Designing a minibinder against a Streptosporangium alpha/beta fold hydrolase

Target hydrolase sequence: MADVAAVVDEVGLHRPVIVGHSLGGMVAALWAGEHPECPLAVNLDGHGNPTRPGQFLGLDEASAARACREMTLFLGEMGQGLPASLVQVMREVDALDLFAAYRAALCPLLVVSGDGMAFSGMFPEHLVSAWEAYCAWLRHELKAAARESSLVREASLPTGHDPHLEDPEALLRLLVGHLGQLNQEERSG

Starting binder sequence: MSLLSAKIIEIEDKGETYPILSIVPPGYMEIASKRATSPLAKAFGEPKNYRIVIDDDGNISVYELDN

Predicted structure:
């Protein structure tokens, strides 16, 4: 957060829109909770990885526990070879109550979800359904946060993790649609 | 430790200009620049500053900004 504020000051941006992708998207969500003056913060498919069985929607207790164990083991193996500092940040991100952070927003916050990467070859076949259950949980919790706070808005695009590369025009139209609406409200006030 | 990379995008639409600070994981812009295949995708993904202009007809133009 301090690094983002320093960049804003250094380049002289006045009330910038904050758009973050992946880890940057989670930073944008936290920015919204600290900066009521921000006209819009946008989280592009930023979320942690699953850490507990309750995050696997639609599974019975035994299946959720197994999905959680196997998924966290797989993701831990994928993280081997990464710098220790990055691994620590990822653990802190995974532990963050993301949806409490969304509900704490003090400025408009748009959360854009991709469809997940469940079957594309990122996951072994036996973990695809577990990842889909996690993505379903993420969507369920996001919709709840959007119902609980008028500042939290959600959108989904039929893309993978990188909506800004895979369907940049759809993203652009989402952004200008929200910015135009917010700008019109500011003039009328 | 630097956890993030940032760049500026300006969007001009209906006579308004919106300054955007785009924030991504470290090293991501270099990887994304190889995957971005259209001018608009490059504006979002490359480690350069861009202006995106939507004209009155809805046409999108992309301009690289000077540093």
């Amino acid at each position: 957060m301090a690094d983002v504020a320093a960049v804003v000051d250094e380049v002289g941006l006045h009330r910038p829109v904050i758009v973050g992708h992946s880890l940057g998207g989670m930073v944008a969500a936290l920015w919204a909770g600290e900066h009521p003056e921000c006209p819009l913060a946008v989280n592009l498919d930023g979320h942690g990885n699953p850490t507990r069985p309750g995050q696997f929607l639609g599974l019975d207790e035994a299946s959720a526990a197994r999905a959680c164990r196997e998924m966290t083991l797989f993701l831990g193996e994928m993280g081997q070879g990464l710098p220790a500092s990055l691994v620590q940040v990822m653990r802190e991100v995974d532990a963050l109550d993301l949806f409490a952070a969304y509900r704490a927003a003090l400025c408009p916050l748009l959360v854009v979800s991709g469809d997940g990467m469940a079957f594309s070859g990122m996951f072994p076949e036996h973990l695809v359904s577990a990842w889909e259950a996690y993505c379903a949980w993420l969507r369920h919790e996001l919709k709840a946060a959007a119902r609980e706070s008028s500042l939290v808005r959600e959108a989904s695009l039929p893309t993978g993790h990188d909506p800004h590369l895979e369907d940049p025009e759809a993203l652009l139209r989402l952004l200008v649609g929200h910015l135009g609406q917010l700008n019109q409200e500011e003039r009328s006030g | 430790m630097s956890l993030l990379s940032a760049k500026i995008i300006e969007i001009e639409d209906k006579g308004e200009t919106y300054p955007i600070l785009s924030i991504v994981p470290p090293g991501y812009m270099e990887i994304a620049s190889k995957r971005a295949t259209s001018p608009l995708a490059k504006a979002f993904g490359e480690p350069k500053n861009y202006r995106i202009v939507i004209d009155d007809d809805g046409n999108i133009s992309v301009y690289e900004l000077d540093n």

Nothing here is measured at the bench: every structure and every effect on binding is a computed prediction.

Is the binder mutation pair L21V and Y28Q expected to raise or lower affinity?

Result: It is expected to raise it, and this mutant becomes the best design so far. On the binder's second strand, V21 keeps the backbone hydrogen bonds to target V17 and V19 and still touches I18, while trading target V7 for P16. In the first helix, Y28 lies against target H21 and H164 and hydrogen-bonds to D162, whereas Q28 only grazes H21 and D162. These contacts do not explain the gain.

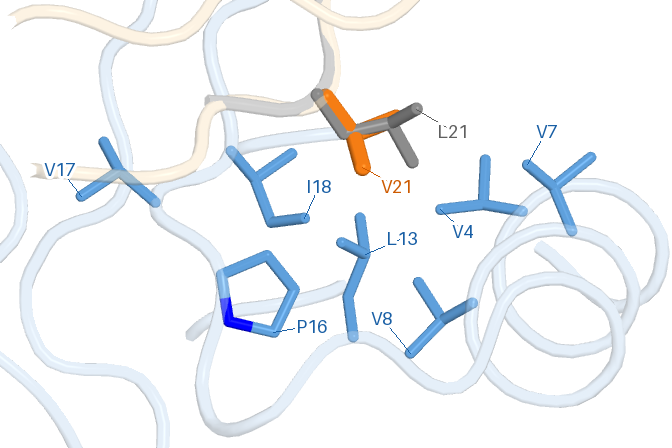
L21V beside target V7, P16 and I18, with the old side chain gray, the new one orange and target residues blue. Each close-up shows one of several predicted models, with close polar atoms joined by dashes; only those that persist from model to model count as bonds in the text.

Does the mutant with Q28L and I52T bind more tightly in the model than the best design so far?

Result: No, it is predicted to bind far less tightly and is dropped. Binder position 28 skims target H21 either way. On the third strand, T52 still meets target L172, but a hydroxyl may suit that greasy neighbour poorly. Either mutation could be responsible.

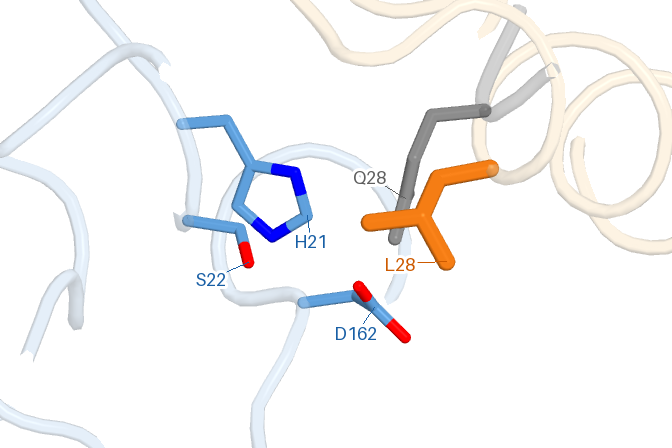
Q28L near target H21, S22 and D162.

Do A36E and I60K strengthen or weaken the modelled complex?

Result: They are predicted to weaken it, so neither stays. The binder's loop residue 36 loses its faint contact with target L165. On the fourth strand, K60 keeps isoleucine's contacts with target E169 and L172 and adds a salt bridge to E169. That may not make up for contacts lost elsewhere, including binder R35 against target L165.

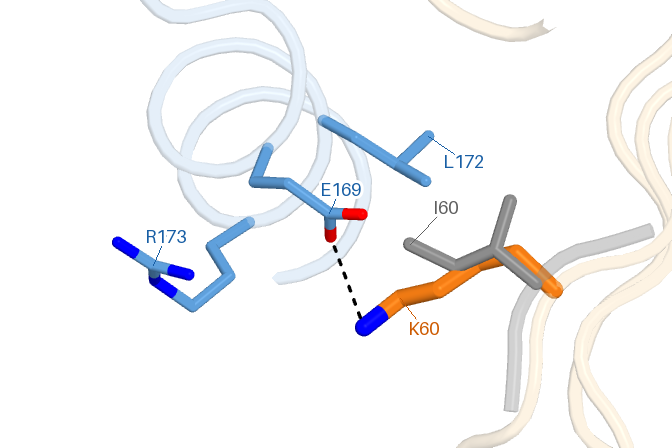
I60K with target E169, L172 and R173.

Would the mutant with I20G and L40T bind more weakly or more strongly than the best design so far?

Result: Far more weakly, by prediction, and it is discarded. The binder can no longer be placed reliably on the target. Beforehand, its strand residue I20 covers target V17 and V19, and L40 in its second helix rests on target P168, E169 and L172. Both mutations remove hydrophobic surface, and glycine may also loosen the strand.

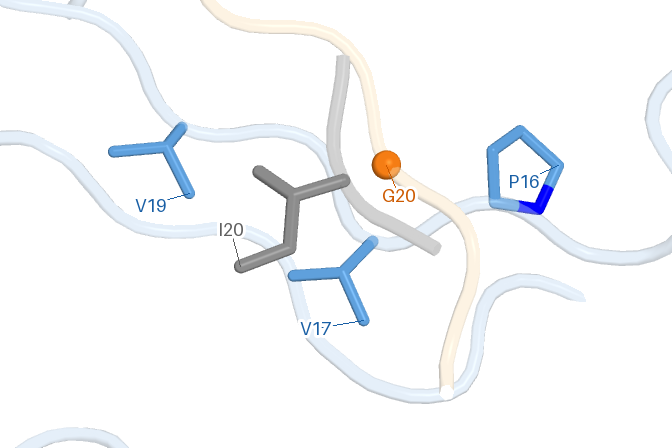
I20G with target P16, V17 and V19.

Is S22F expected to enhance or reduce affinity?

Result: It is expected to enhance it, and the mutation is carried forward. Serine on the binder's second strand only brushes target V19, whereas phenylalanine settles against V19, L44 and H164. This lone mutation earns the credit, probably because the ring buries a largely nonpolar patch that serine cannot cover.

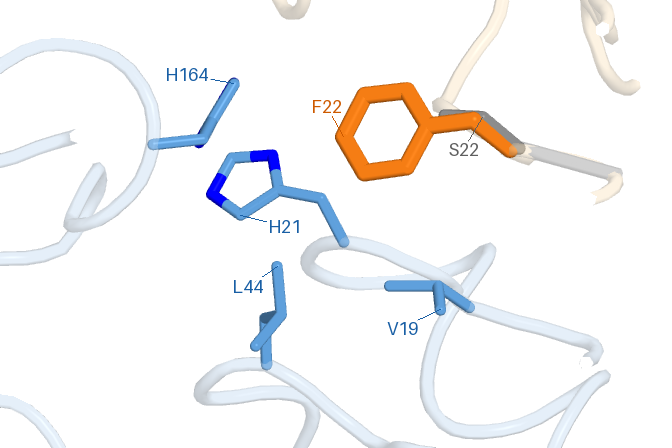
Binder S22F among target V19, H21, L44 and H164.

Does the I52V mutant bind more tightly in the model than the best design so far?

Result: No, predicted binding is about as tight, so I52 stays. Both side chains touch target L172, suggesting that a slightly smaller hydrophobic residue is enough here.

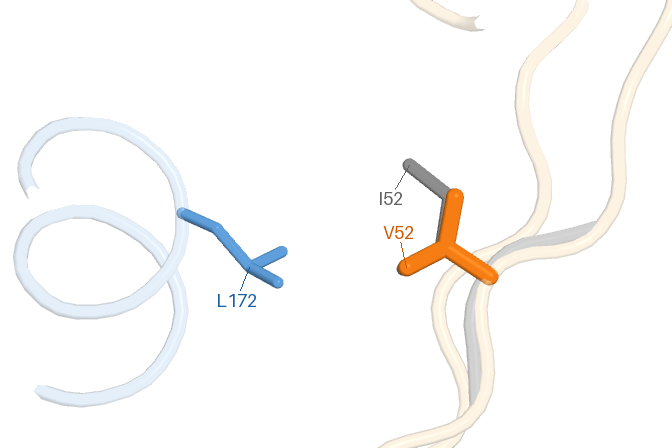
I52V next to target L172.

Do I20V and L40F make the predicted complex stronger or weaker?

Result: Much weaker, as computed, and both are rejected. Binder V20 retains target V17 and V19. F40 keeps target P168 and E169 but loses L172, and binder F22 loses target L44. The rigid ring may fit badly where leucine sits, though a cost from I20V cannot be excluded.

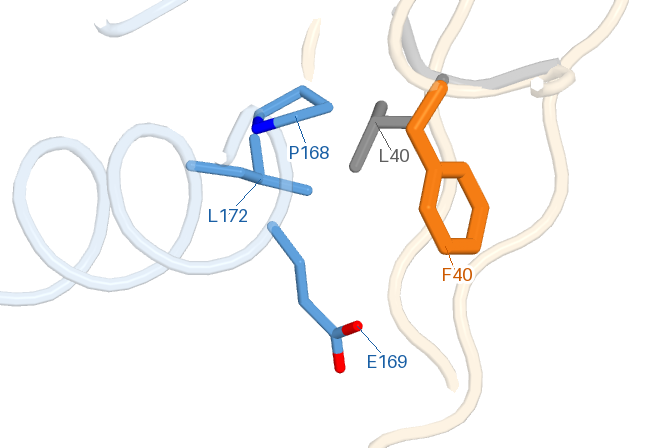
L40F against target P168, E169 and L172.

Would the I23V mutant be a weaker or stronger binder than the best design so far?

Result: Probably neither, as the predictions are roughly equal, and I23 remains. Valine preserves this second-strand position's contacts with target V4 and G24 and its backbone hydrogen bonds to target V19 and H21. Isoleucine's extra carbon seems dispensable.

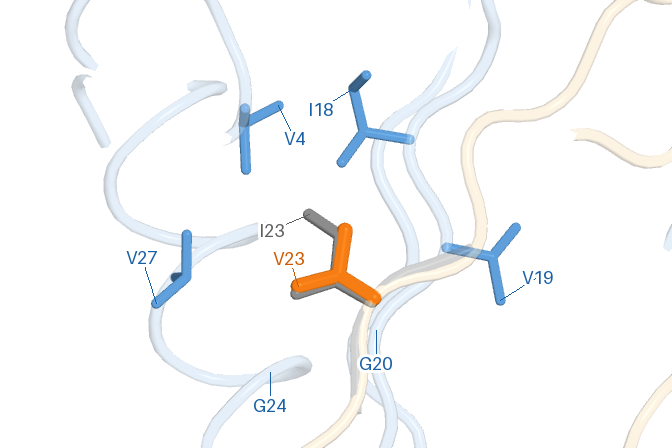
I23V near target V4, V19 and G24.

Should Y18M with I23M be expected to increase or decrease affinity?

Result: A decrease is expected, so the pair is set aside. On the binder's second strand, M18 keeps target L179 and gains V17, but loses tyrosine's hydrogen bond to target N183. M23 reaches beyond target V4 and G24 to I18, G20, V27 and A28. The lost hydrogen bond may matter more than the wider contact.

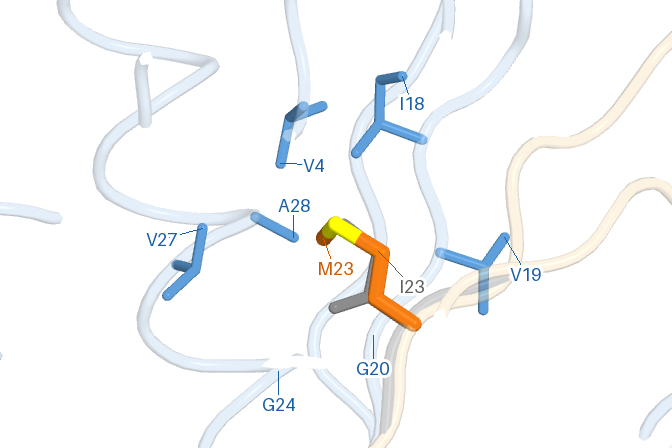
I23M among target V4, I18, G20, G24, V27 and A28.

With F22N and I23Q, does the modelled binder hold the target more tightly than the best design so far does?

Result: No, far less tightly in the prediction, and neither is kept. Binder N22 gives up target L44 and H164 and scarcely reaches V19. Q23 adds contacts with target G20 and V27 but loses the backbone hydrogen bond to H21. Removing the ring and fraying the strand pairing could both contribute.

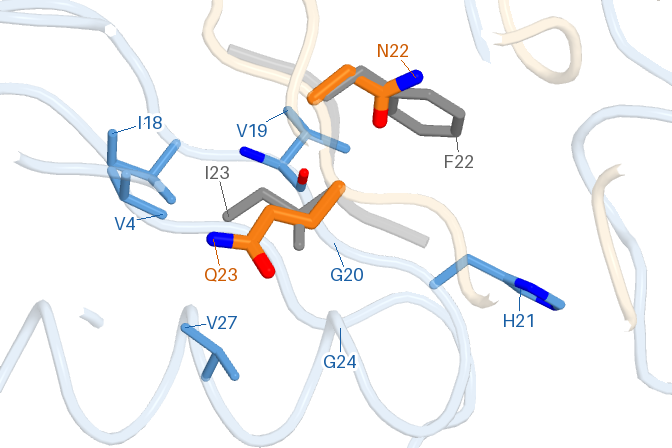
I23Q and F22N with target V4, V19, H21 and G24.

Does I23N strengthen or weaken the computed complex?

Result: It is predicted to do neither, and I23 is retained. Asparagine loses the packing against target V4 and G24, but keeps the backbone hydrogen bonds to V19 and H21 and bonds its side chain to the backbone of target V19. That new bond may offset the lost packing.

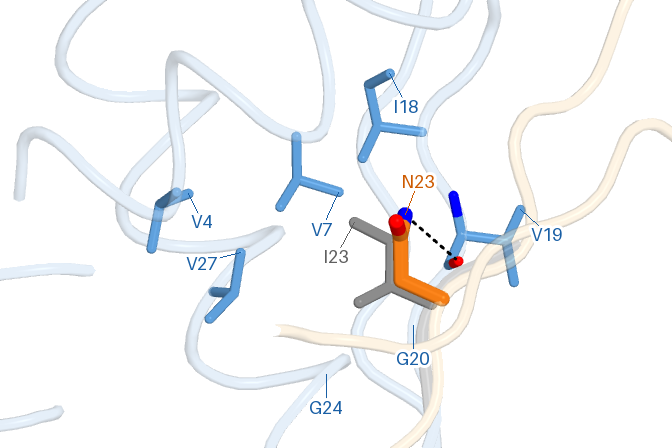
I23N beside target V4, V19 and G24.

Would the mutant with M29F and A32D bind more weakly or more strongly than the best design so far?

Result: More strongly, the model predicts, and both mutations are adopted. In the binder's first helix, D32 keeps alanine's contact with target L165 and adds a hydrogen bond to H164, whose ring is a natural partner for a carboxylate. Binder position 29 has no lasting target contact before or after. The new bond is a plausible cause, but F29 could help indirectly.

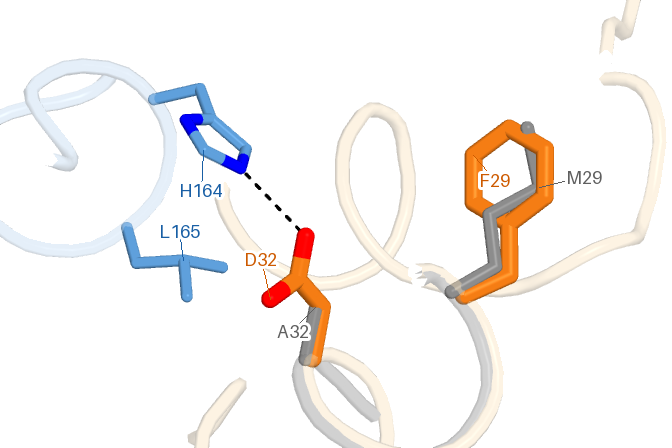
A32D and M29F with target H164 and L165.

Is A36P expected to improve or reduce affinity?

Result: It is expected to reduce it, so A36 stays. This binder loop residue loses its light touch on target L165. So small a change explains little, and proline may instead restrict the backbone just after the first helix.

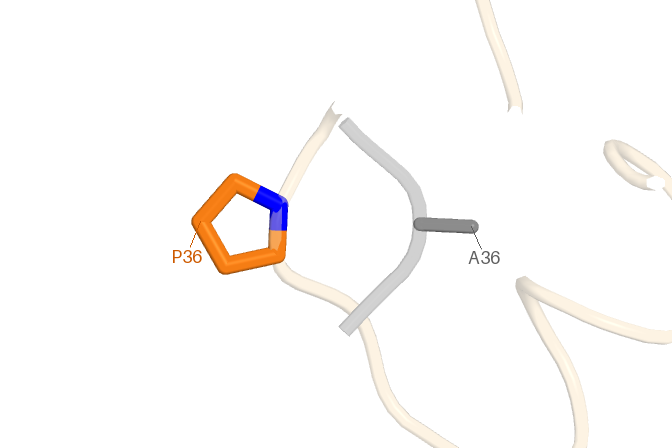
A36P, with the old binder laid onto the new pose and no target residue close enough to draw.

Does the mutant with I23M and D32Q bind more tightly in the model than the best design so far?

Result: No, about as tightly by prediction, and it is not adopted. Binder M23 again spreads to target I18, G20, V27 and A28. Q32 keeps the hydrogen bond to target H164 and the contact with L165, and adds a bond to H21. The mutations may each be neutral, or may cancel out.

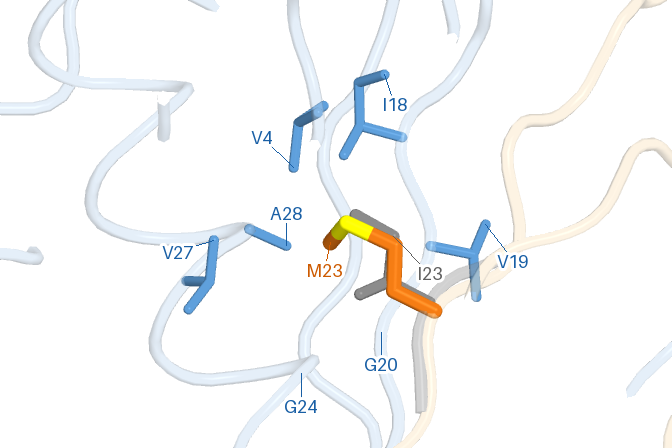
I23M with target V4, I18, G24, V27 and A28.

Do F22I and F44H strengthen or weaken the predicted complex?

Result: They weaken it greatly in the model and are discarded. No trustworthy binding arrangement emerges. Before mutation, binder F22 covers target V19, L44 and H164, while F44 in the binder's second helix covers target H164, P168 and L171. A smaller isoleucine and a more polar histidine probably serve this shared surface poorly, though their effects cannot be separated.

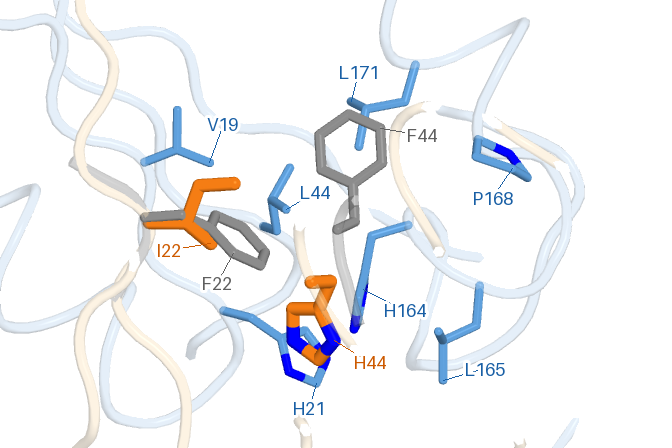
Binder F44H and F22I with target V19, L44, H164, P168 and L171.

Would P25H with D32Y give weaker or stronger binding than the best design so far?

Result: Weaker, according to the prediction, so neither is kept. In a binder loop, H25 holds on to target L23 but loses target S22, and binder L4 loses target L23. Y32 lies against target H21, H164 and L165, with its hydrogen bond moved from H164 to H21. Either the loss of proline's rigidity or the bulk of tyrosine could be at fault.

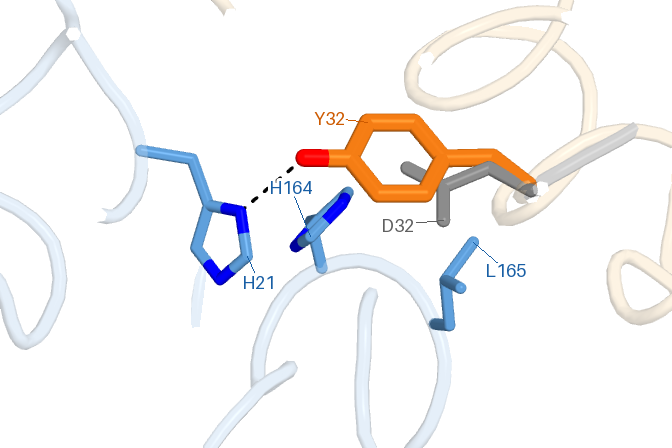
D32Y beside target H21, H164 and L165.

The best design overall carries L21V, S22F, Y28Q, M29F and A32D. It is predicted to bind far better than the starting design, with a confidently modelled interface.

Final binder sequence: MSLLSAKIIEIEDKGETYPIVFIVPPGQFEIDSKRATSPLAKAFGEPKNYRIVIDDDGNISVYELDN

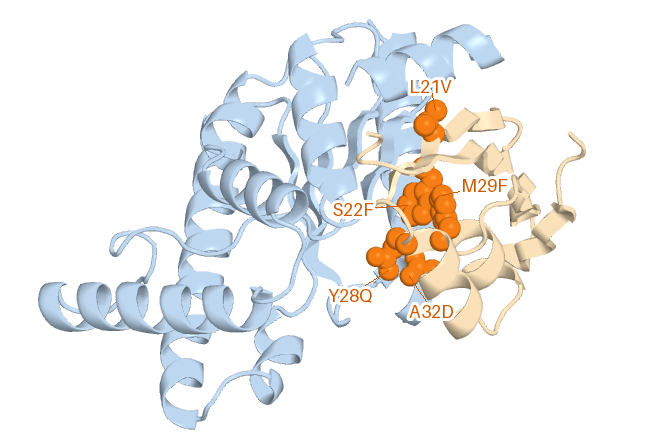
The final complex, with the target pale blue, the binder pale orange and side chains that differ from the start as orange spheres.

The predictions favor a binder whose residues 19, 21 and 23 pair their backbone with the target strand at V17, V19 and H21. The clearest side-chain gain is phenylalanine at binder position 22, reaching target V19, L44 and H164. Around it, the favored binder has hydrophobic I20 and V21, and Y18 hydrogen-bonded to target N183. Binder position 23 is more forgiving, accepting isoleucine, valine or asparagine with the pairing intact.

Beyond the strand, the predictions favor hydrophobic binder residues at 40, 44, 52 and 60 against the target helix bearing P168, L171 and L172, with valine sufficient at 52. Aspartate or glutamine at binder position 32 can hydrogen-bond to target H164, although neither is tested alone. The predictions argue against proline at binder position 36 and, on the less direct evidence of paired mutations, against shrinking I20 or replacing the binder's F22, L40 or F44. Extra contacts alone do not guarantee better predicted binding.